# Nanobody design against a putative zinc ribbon protein

The target is a putative zinc ribbon domain-containing protein from the Parcubacteria group, and the sequence used may be just one domain of it.

Target sequence: MENQLCDSCSLPLTPDVVAPKNVTQWKLCKYCVKDETGEMWSREEILTGIRDHFFIADQGMAEDAAQRAAEEALKKMPAWKDAE

The site was mostly helical. It combined nonpolar and aromatic residues (Y31, I50, F54, F55) with polar ones (H53, D58, Q59, E72), bordered by loop residues such as L11, P12 and M61.

Starting nanobody (VHH): QVQLVESGGGLVQAGGSLRLSCAASGFTSSIAAIRWYRQAPGKEREWVAAIISITDSTYYADSVKGRFTISRDNAKNTVYLQMNSLKPEDTAVYYCNVALSLLHPSVAQYWGQGTQVTVSA

Modelled complex:
């Protein structure tokens, strides 16, 4: 059973999803690193992505509600949980 | 192997209630969200409700707020949609959906085959 999750976005880390280049201390999926450098996207970039893709585009939530939902989710992720 | 099996659909009169179930199997210990969508004939599939695994927060489309409740029974690995005060415009095929990623939901989603809900006037 696969228990490893992306520290930035919680995507389960299967071999085809794990970041092939990762210069950080975090366990990351390929979508949470910049392809060329292996550096993480910023907290704001990840938050905006979750807000816009999951809550707004996929579900149709209003922007202010989607922002709050994305912030709640990020507070639970290992890479972002200490930002208060 | 991931499987999502919906049940509980049927025919009901306006003002009535139904409870849909989605039995999930074959997932790892972590998923990002479990959701309900619906599609009426000739219309695009629309989101209805979600429960976010890491926060346990629930969210609803405006058209169903106050009438529908999404809930989860982790012991049975099952998600429910309680639908009260049903209206003819709620008639649709209802789909269970699991997303593994909040950041890239289109990359890792799973869909059930759907269950028909018909609400007569």
């Amino acid at each position: 059973m696969e228990n490893q999750l992306c520290d930035s976005c919680s995507l389960p880390l299967t071999p085809d999803v794990v970041a092939p280049k990762n210069v950080t201390q975090w366990k990351l999926c390929k979508y949470c690193v910049k392809d060329e450098t292996g550096e993480m996207w910023s907290r704001e970039e990840i938050l905006t992505g979750i807000r816009d893709h999951f809550f707004i585009a996929d579900q149709g939530m209003a922007e202010d509600a989607a922002q709050r939902a994305a912030e709640e989710a990020l507070k639970k992720m290992p890479a972002w949980k200490d930002a208060e | 192997q991931v499987q999502l099996v919906e049940s509980g659909g049927g025919l009901v009169q306006a003002g009535g209630s139904l409870r849909l179930s989605c039995a999930a199997s074959g997932f790892t210990s972590s998923i990002a969200a479990i959701r309900w969508y619906r599609q009426a004939p000739g219309k695009e599939r629309e989101w209805v409700a979600a429960i976010i695994s890491i926060t346990d927060s629930t969210y609803y489309a405006d058209s169903v707020k106050g009438r529908f409740t999404i809930s989860r029974d982790n012991a049975k690995n099952t998600v429910y949609l309680q639908m009260n005060s049903l209206k003819p415009e709620d008639t649709a095929v209802y789909y269970c959906n699991v997303a593994l990623s909040l950041l890239h939901p289109s990359v890792a989603q799973y869909w059930g085959q759907g269950t028909q809900v018909t609400v007569s006037a």

Residues are numbered sequentially along each chain, not by an antibody scheme. Every structure and binding effect described here was predicted by computation, and none was measured. Each design was made from the best design so far and compared with it.

## P105K and S106D

With P105K and S106D in CDR3, predicted affinity was essentially unchanged. Lysine kept proline's packing against target H53 and D58 but lost F54, while position 106 made no steady contact either way. Binder L103 also lost its backbone hydrogen bond to target H53. A positive charge near D58 may have offset these losses. Neither change was kept.

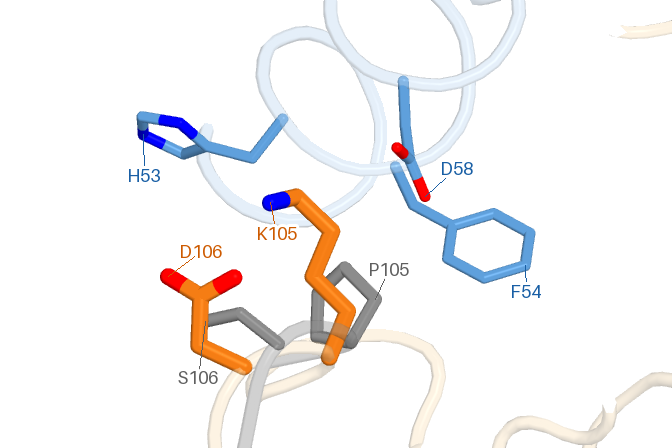
P105K and S106D with target H53, F54 and D58; in close-ups, old side chains are gray, new ones orange and target residues blue. Only one of the repeated predictions is pictured each time, with dashes for its possible hydrogen bonds; the text counts only contacts that most of the models share.

## A33Y and Y59I

A33Y in CDR1 and Y59I in CDR2 came out far behind in the prediction. Alanine had packed against target F54, where tyrosine may be too bulky. Binder Y59 had lain against target F55, M61 and A69 and hydrogen-bonded to E72, a bond isoleucine cannot make. The complex could not be modelled reliably, so these reasons are inferences.

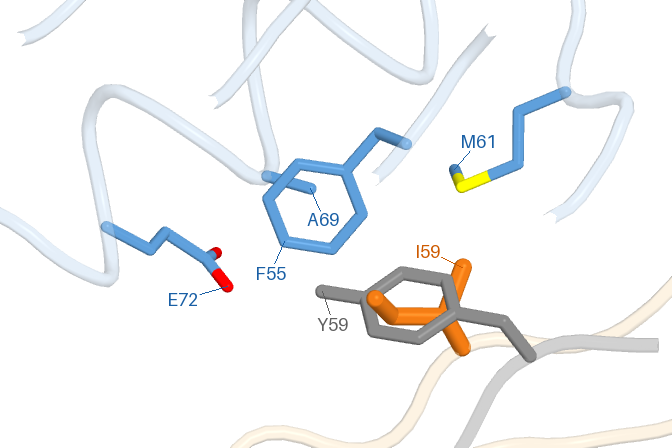
Y59I with target F55, M61, A69 and E72.

## S30L and I54E

S30L in CDR1 with I54E in CDR2 gave a poorer predicted binder. Serine had only grazed target L5 and P12, whereas isoleucine had packed against A73, K76 and M77. The new binding position was uncertain, but a charge probably suited that largely nonpolar patch poorly, despite the nearby lysine.

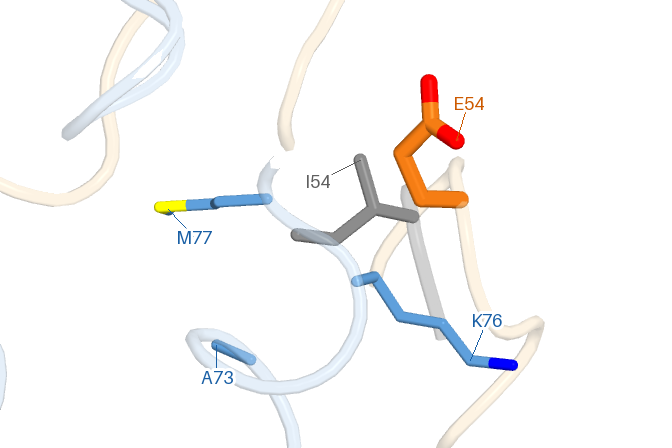
I54E with target A73, K76 and M77.

## I54Q, S101W and L103I

The calculation strongly disfavored I54Q, S101W and L103I, and yielded no dependable complex. Glutamine made the CDR2 contact polar. In CDR3, tryptophan replaced a small serine against target L11. Binder L103 had nestled among target C9, I46, G49 and I50, where isoleucine's earlier branch might fit badly. Any of these could have been responsible.

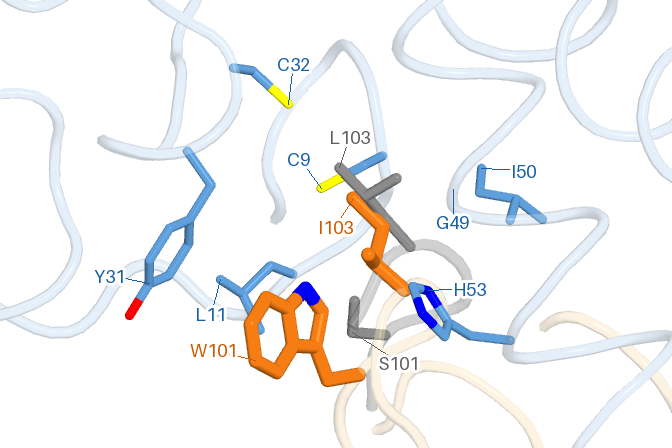
L103I and S101W with target residues including C9, L11, G49 and I50.

## R35H and Y59P

Predicted affinity was much lower with R35H and Y59P. Binder R35, in CDR1, had packed against target F54 and Q59, formed a salt bridge with D58 and hydrogen-bonded to Q59. Histidine is shorter and mostly uncharged, while proline removed the ring at 59 and could distort the strand. No trustworthy structure emerged to separate these effects.

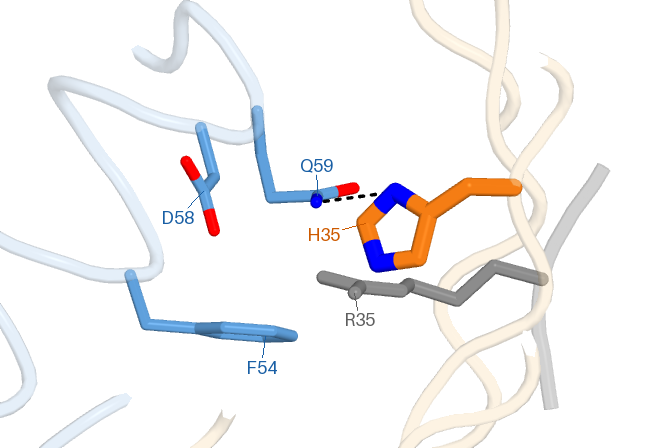
R35H with target F54, D58 and Q59.

## S30W, R35S and I54E

The design carrying S30W, R35S and I54E fell behind in the prediction. Tryptophan packed against target L5, but serine lost the D58 salt bridge and only brushed F54 and Q59. Glutamate retained just K76 from isoleucine's patch. Framework Y37 also lost a hydrogen bond to target D58, so the gain at the edge apparently could not repay the losses elsewhere.

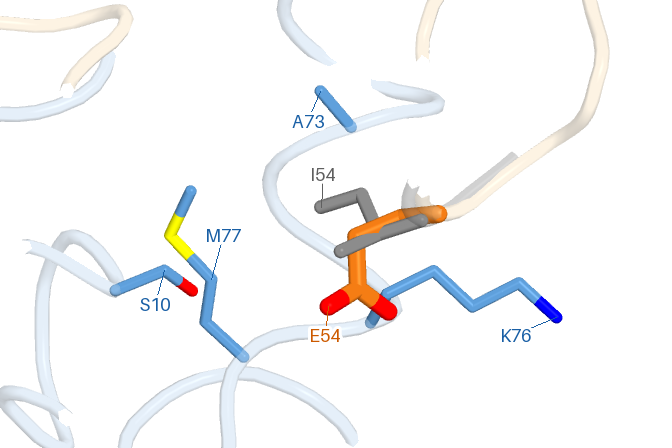
I54E with target S10, A73, K76 and M77.

## I52Y and L100W

I52Y in CDR2 and L100W in CDR3 made a far poorer predicted binder. Isoleucine had rested on target F54 and F55, and leucine on P12. Both replacements are larger aromatics and may have crowded the interface, although the model was too uncertain to show this.

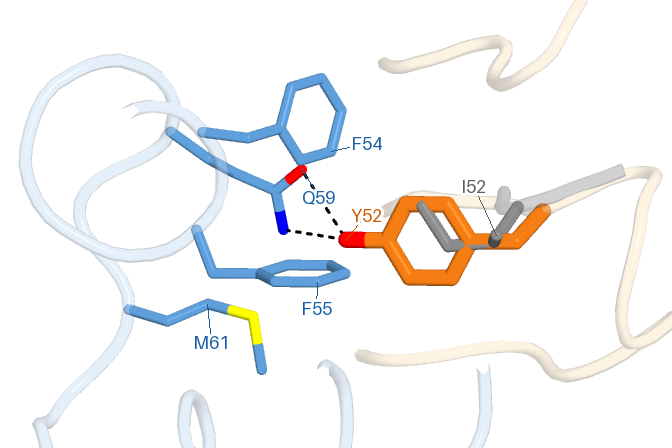
I52Y with target F54, F55, Q59 and M61.

## I31W and H104R

I31W in CDR1 and H104R in CDR3 came out ahead in the prediction. Binder position 31 had no steady contact before or after. Arginine packed against target Y31 as histidine had, perhaps adding an attraction between its charge and the ring. Binder L103 also gained contact with target Y31, while binder Y37 lost a hydrogen bond to D58. Neither change was tested alone, and both were carried forward.

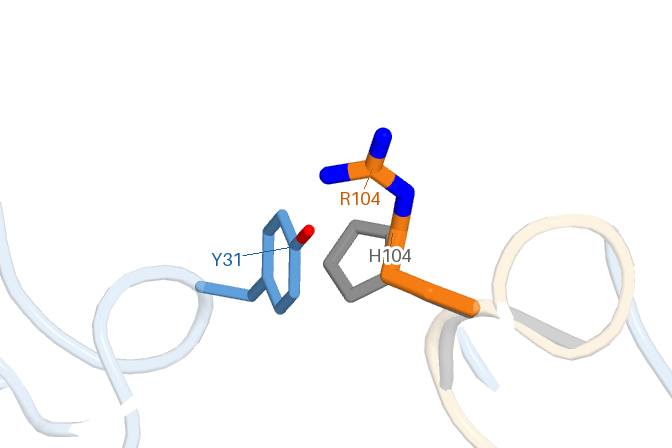
H104R with target Y31.

## R35Y and V107R

R35Y and V107R were heavily disfavored by the calculation, which could not place the nanobody with confidence. Tyrosine cannot reproduce arginine's salt bridge to target D58. In CDR3, valine had packed against target Y31, and a long, charged replacement may have disturbed that fit.

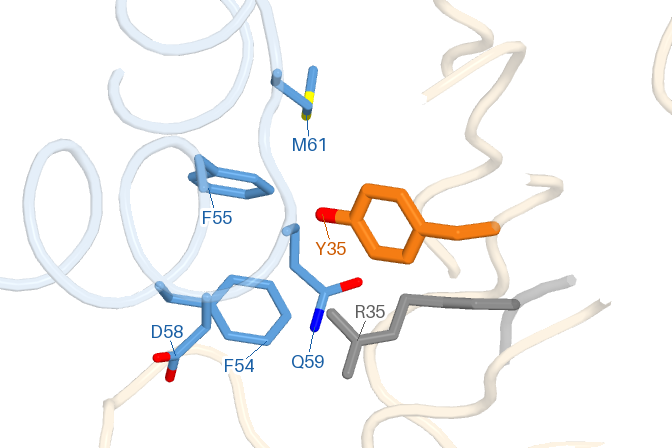
R35Y with target F54, F55, D58, Q59 and M61.

## L103V and V107K

L103V and V107K lowered predicted affinity. Leucine had contacted target C9, Y31, G49 and I50, with a backbone hydrogen bond to H53; the shorter valine reached only I46 and I50. Lysine left target Y31 and hardly met target D35. Binder S30 gained contact with P12, but binder R35 lost its hydrogen bond to Q59. Looser CDR3 packing is a plausible cause.

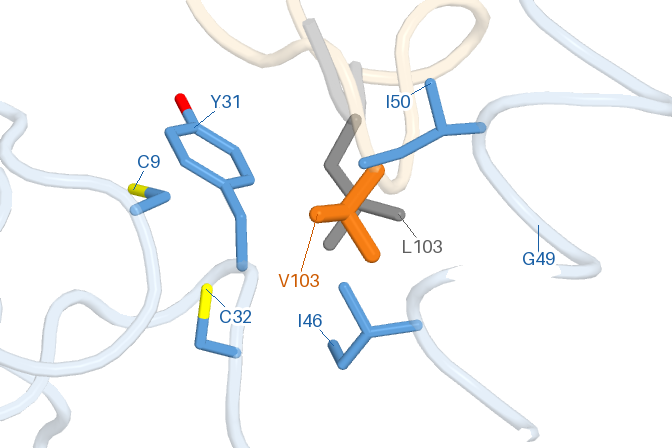
L103V with target C9, Y31, C32, I46, G49 and I50.

## T55N, S101W and R104I

Together, T55N, S101W and R104I landed far behind in the prediction, with no reliable arrangement of the chains. Threonine in CDR2 had packed against target E72, serine against L11 and arginine against Y31. This second setback involving S101W suggested limited room beside L11, though other changes accompanied it both times.

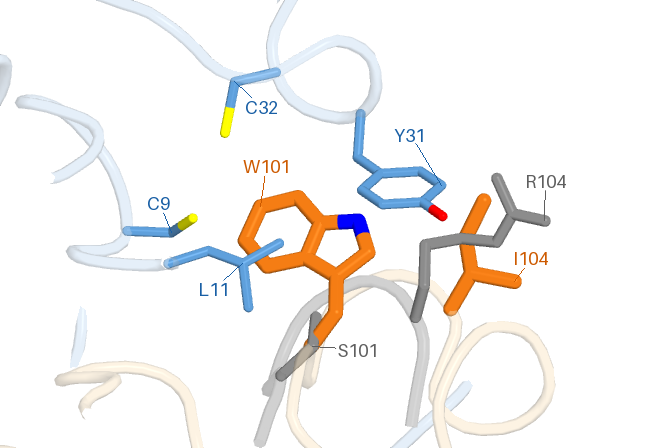
S101W and R104I with target C9, L11, Y31 and C32.

## R35V and P105M

A much poorer predicted binder resulted from R35V and P105M. Valine can supply neither the salt bridge to target D58 nor the hydrogen bond to Q59. Proline had packed against target H53, F54 and D58. The new contacts were unresolved, but the earlier tolerance of lysine at 105 made the lost arginine the likelier cause.

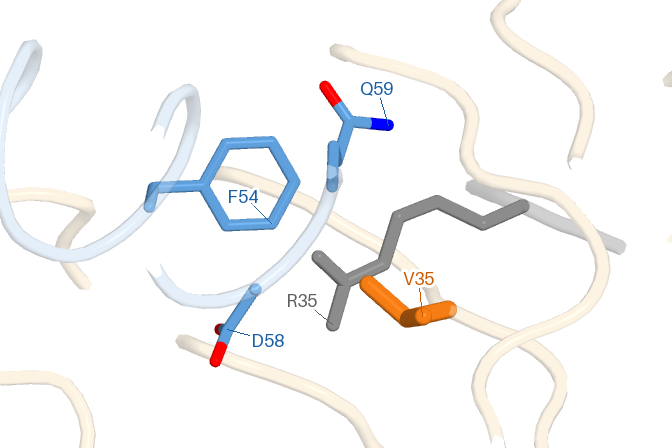
R35V with target F54, D58 and Q59.

## A33L and S101V

For A33L and S101V, predicted affinity dropped sharply and the binding geometry was unclear. Each enlarged a small side chain already touching the target, alanine at F54 and serine at L11. Added hydrophobicity did not suffice, perhaps because these branched shapes fitted poorly.

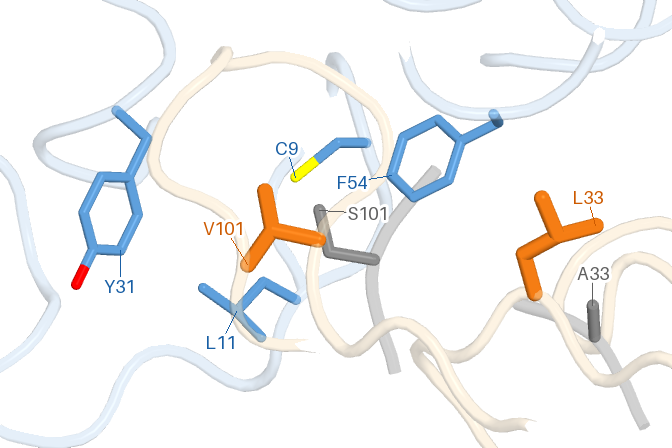
S101V and A33L with target C9, L11, Y31 and F54.

## S106D and A108G

The calculation favored S106D with A108G, both in CDR3. Neither position touched the target steadily before or after, so contacts do not explain the gain. Glycine might have eased the loop's conformation, but S106D had previously appeared only alongside P105K, leaving the credit unsettled. Both changes were kept.

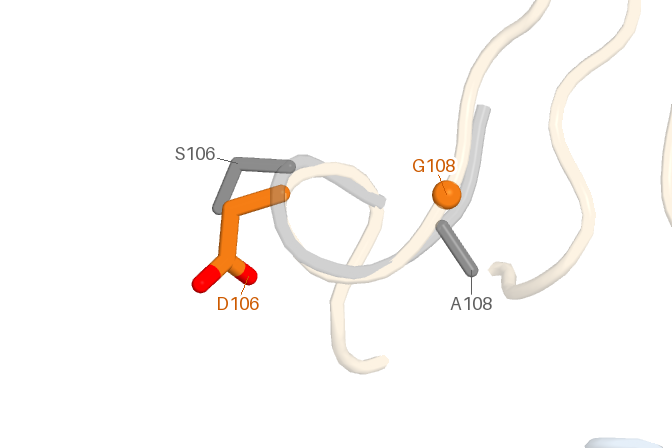
S106D and A108G, with no target residue close enough to be drawn.

## S29N and Y59K

With S29N in CDR1 and Y59K, the design was a poorer predicted binder. Asparagine lost serine's contact with target P12. Lysine held on to M61 but gave up F55, A69 and the hydrogen bond to E72, and binder S57 lost its own bond to E72. An opposite charge apparently could not substitute for tyrosine's ring and hydroxyl.

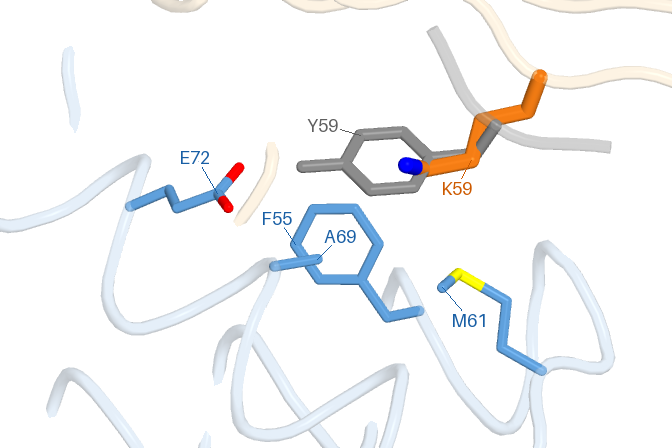
Y59K with target F55, M61, A69 and E72.

## F27L, S29F and A33N

F27L, S29F and A33N, all in CDR1, raised predicted affinity. Position 27 remained without steady contact, phenylalanine at 29 lost target P12, and asparagine packed against target F54 as alanine had. Binder I54 gained target S10 and lost M77. These contacts offer no clear explanation, though asparagine showed that position 33 could accept more than alanine. All three changes were kept.

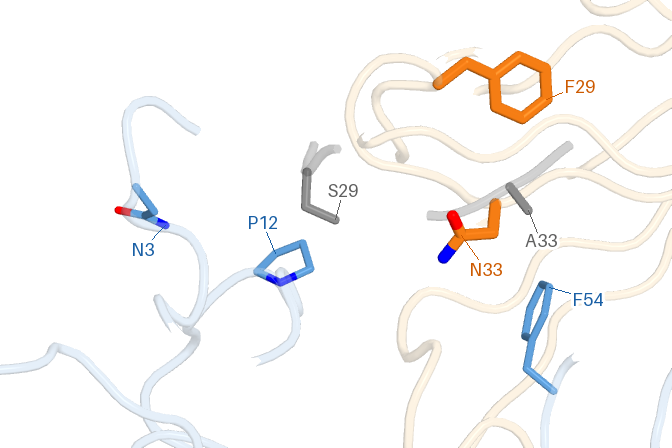
A33N and S29F with target N3, P12 and F54.

## The final design

That design was the best overall and a far better predicted binder than the start. It carried F27L, S29F, I31W, A33N, H104R, S106D and A108G. Its interface was modelled with confidence, and binder W31 now packed against target M1, L5 and P12.

Final sequence: QVQLVESGGGLVQAGGSLRLSCAASGLTFSWANIRWYRQAPGKEREWVAAIISITDSTYYADSVKGRFTISRDNAKNTVYLQMNSLKPEDTAVYYCNVALSLLRPDVGQYWGQGTQVTVSA

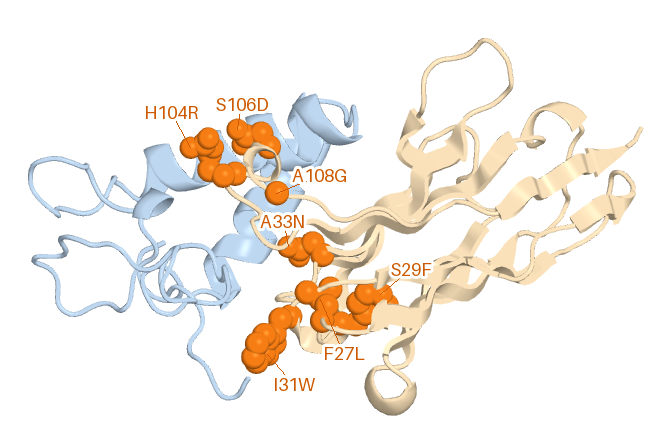
The final complex, with the target pale blue, the binder pale orange and side chains that differ from the start as orange spheres.

## What this target wants from a binder

The predictions favor keeping the core contacts. Binder R35 supplies a long, positive side chain for target D58 and Q59, supported by Y37 and Q109 at D58 and by W47 against Q59 and M61. Binder Y59 provides a ring for target F55, M61 and A69, and joins S57 in hydrogen bonding to E72. Aliphatic side chains suit the nonpolar patches: binder I52 and L102 on target F54, binder I54 by A73, L103 by G49 and I50, and V107 on target Y31, which R104 also contacts.

The calculations disfavored designs that replaced binder R35, Y59 or L103, made I54 polar, enlarged I52 or S101, or placed tyrosine or leucine at 33. Because changes always came in groups, these are patterns rather than isolated effects. The predicted gains came from varying CDR1 and the later part of CDR3, often at positions with little direct contact, while the core residues stayed in place.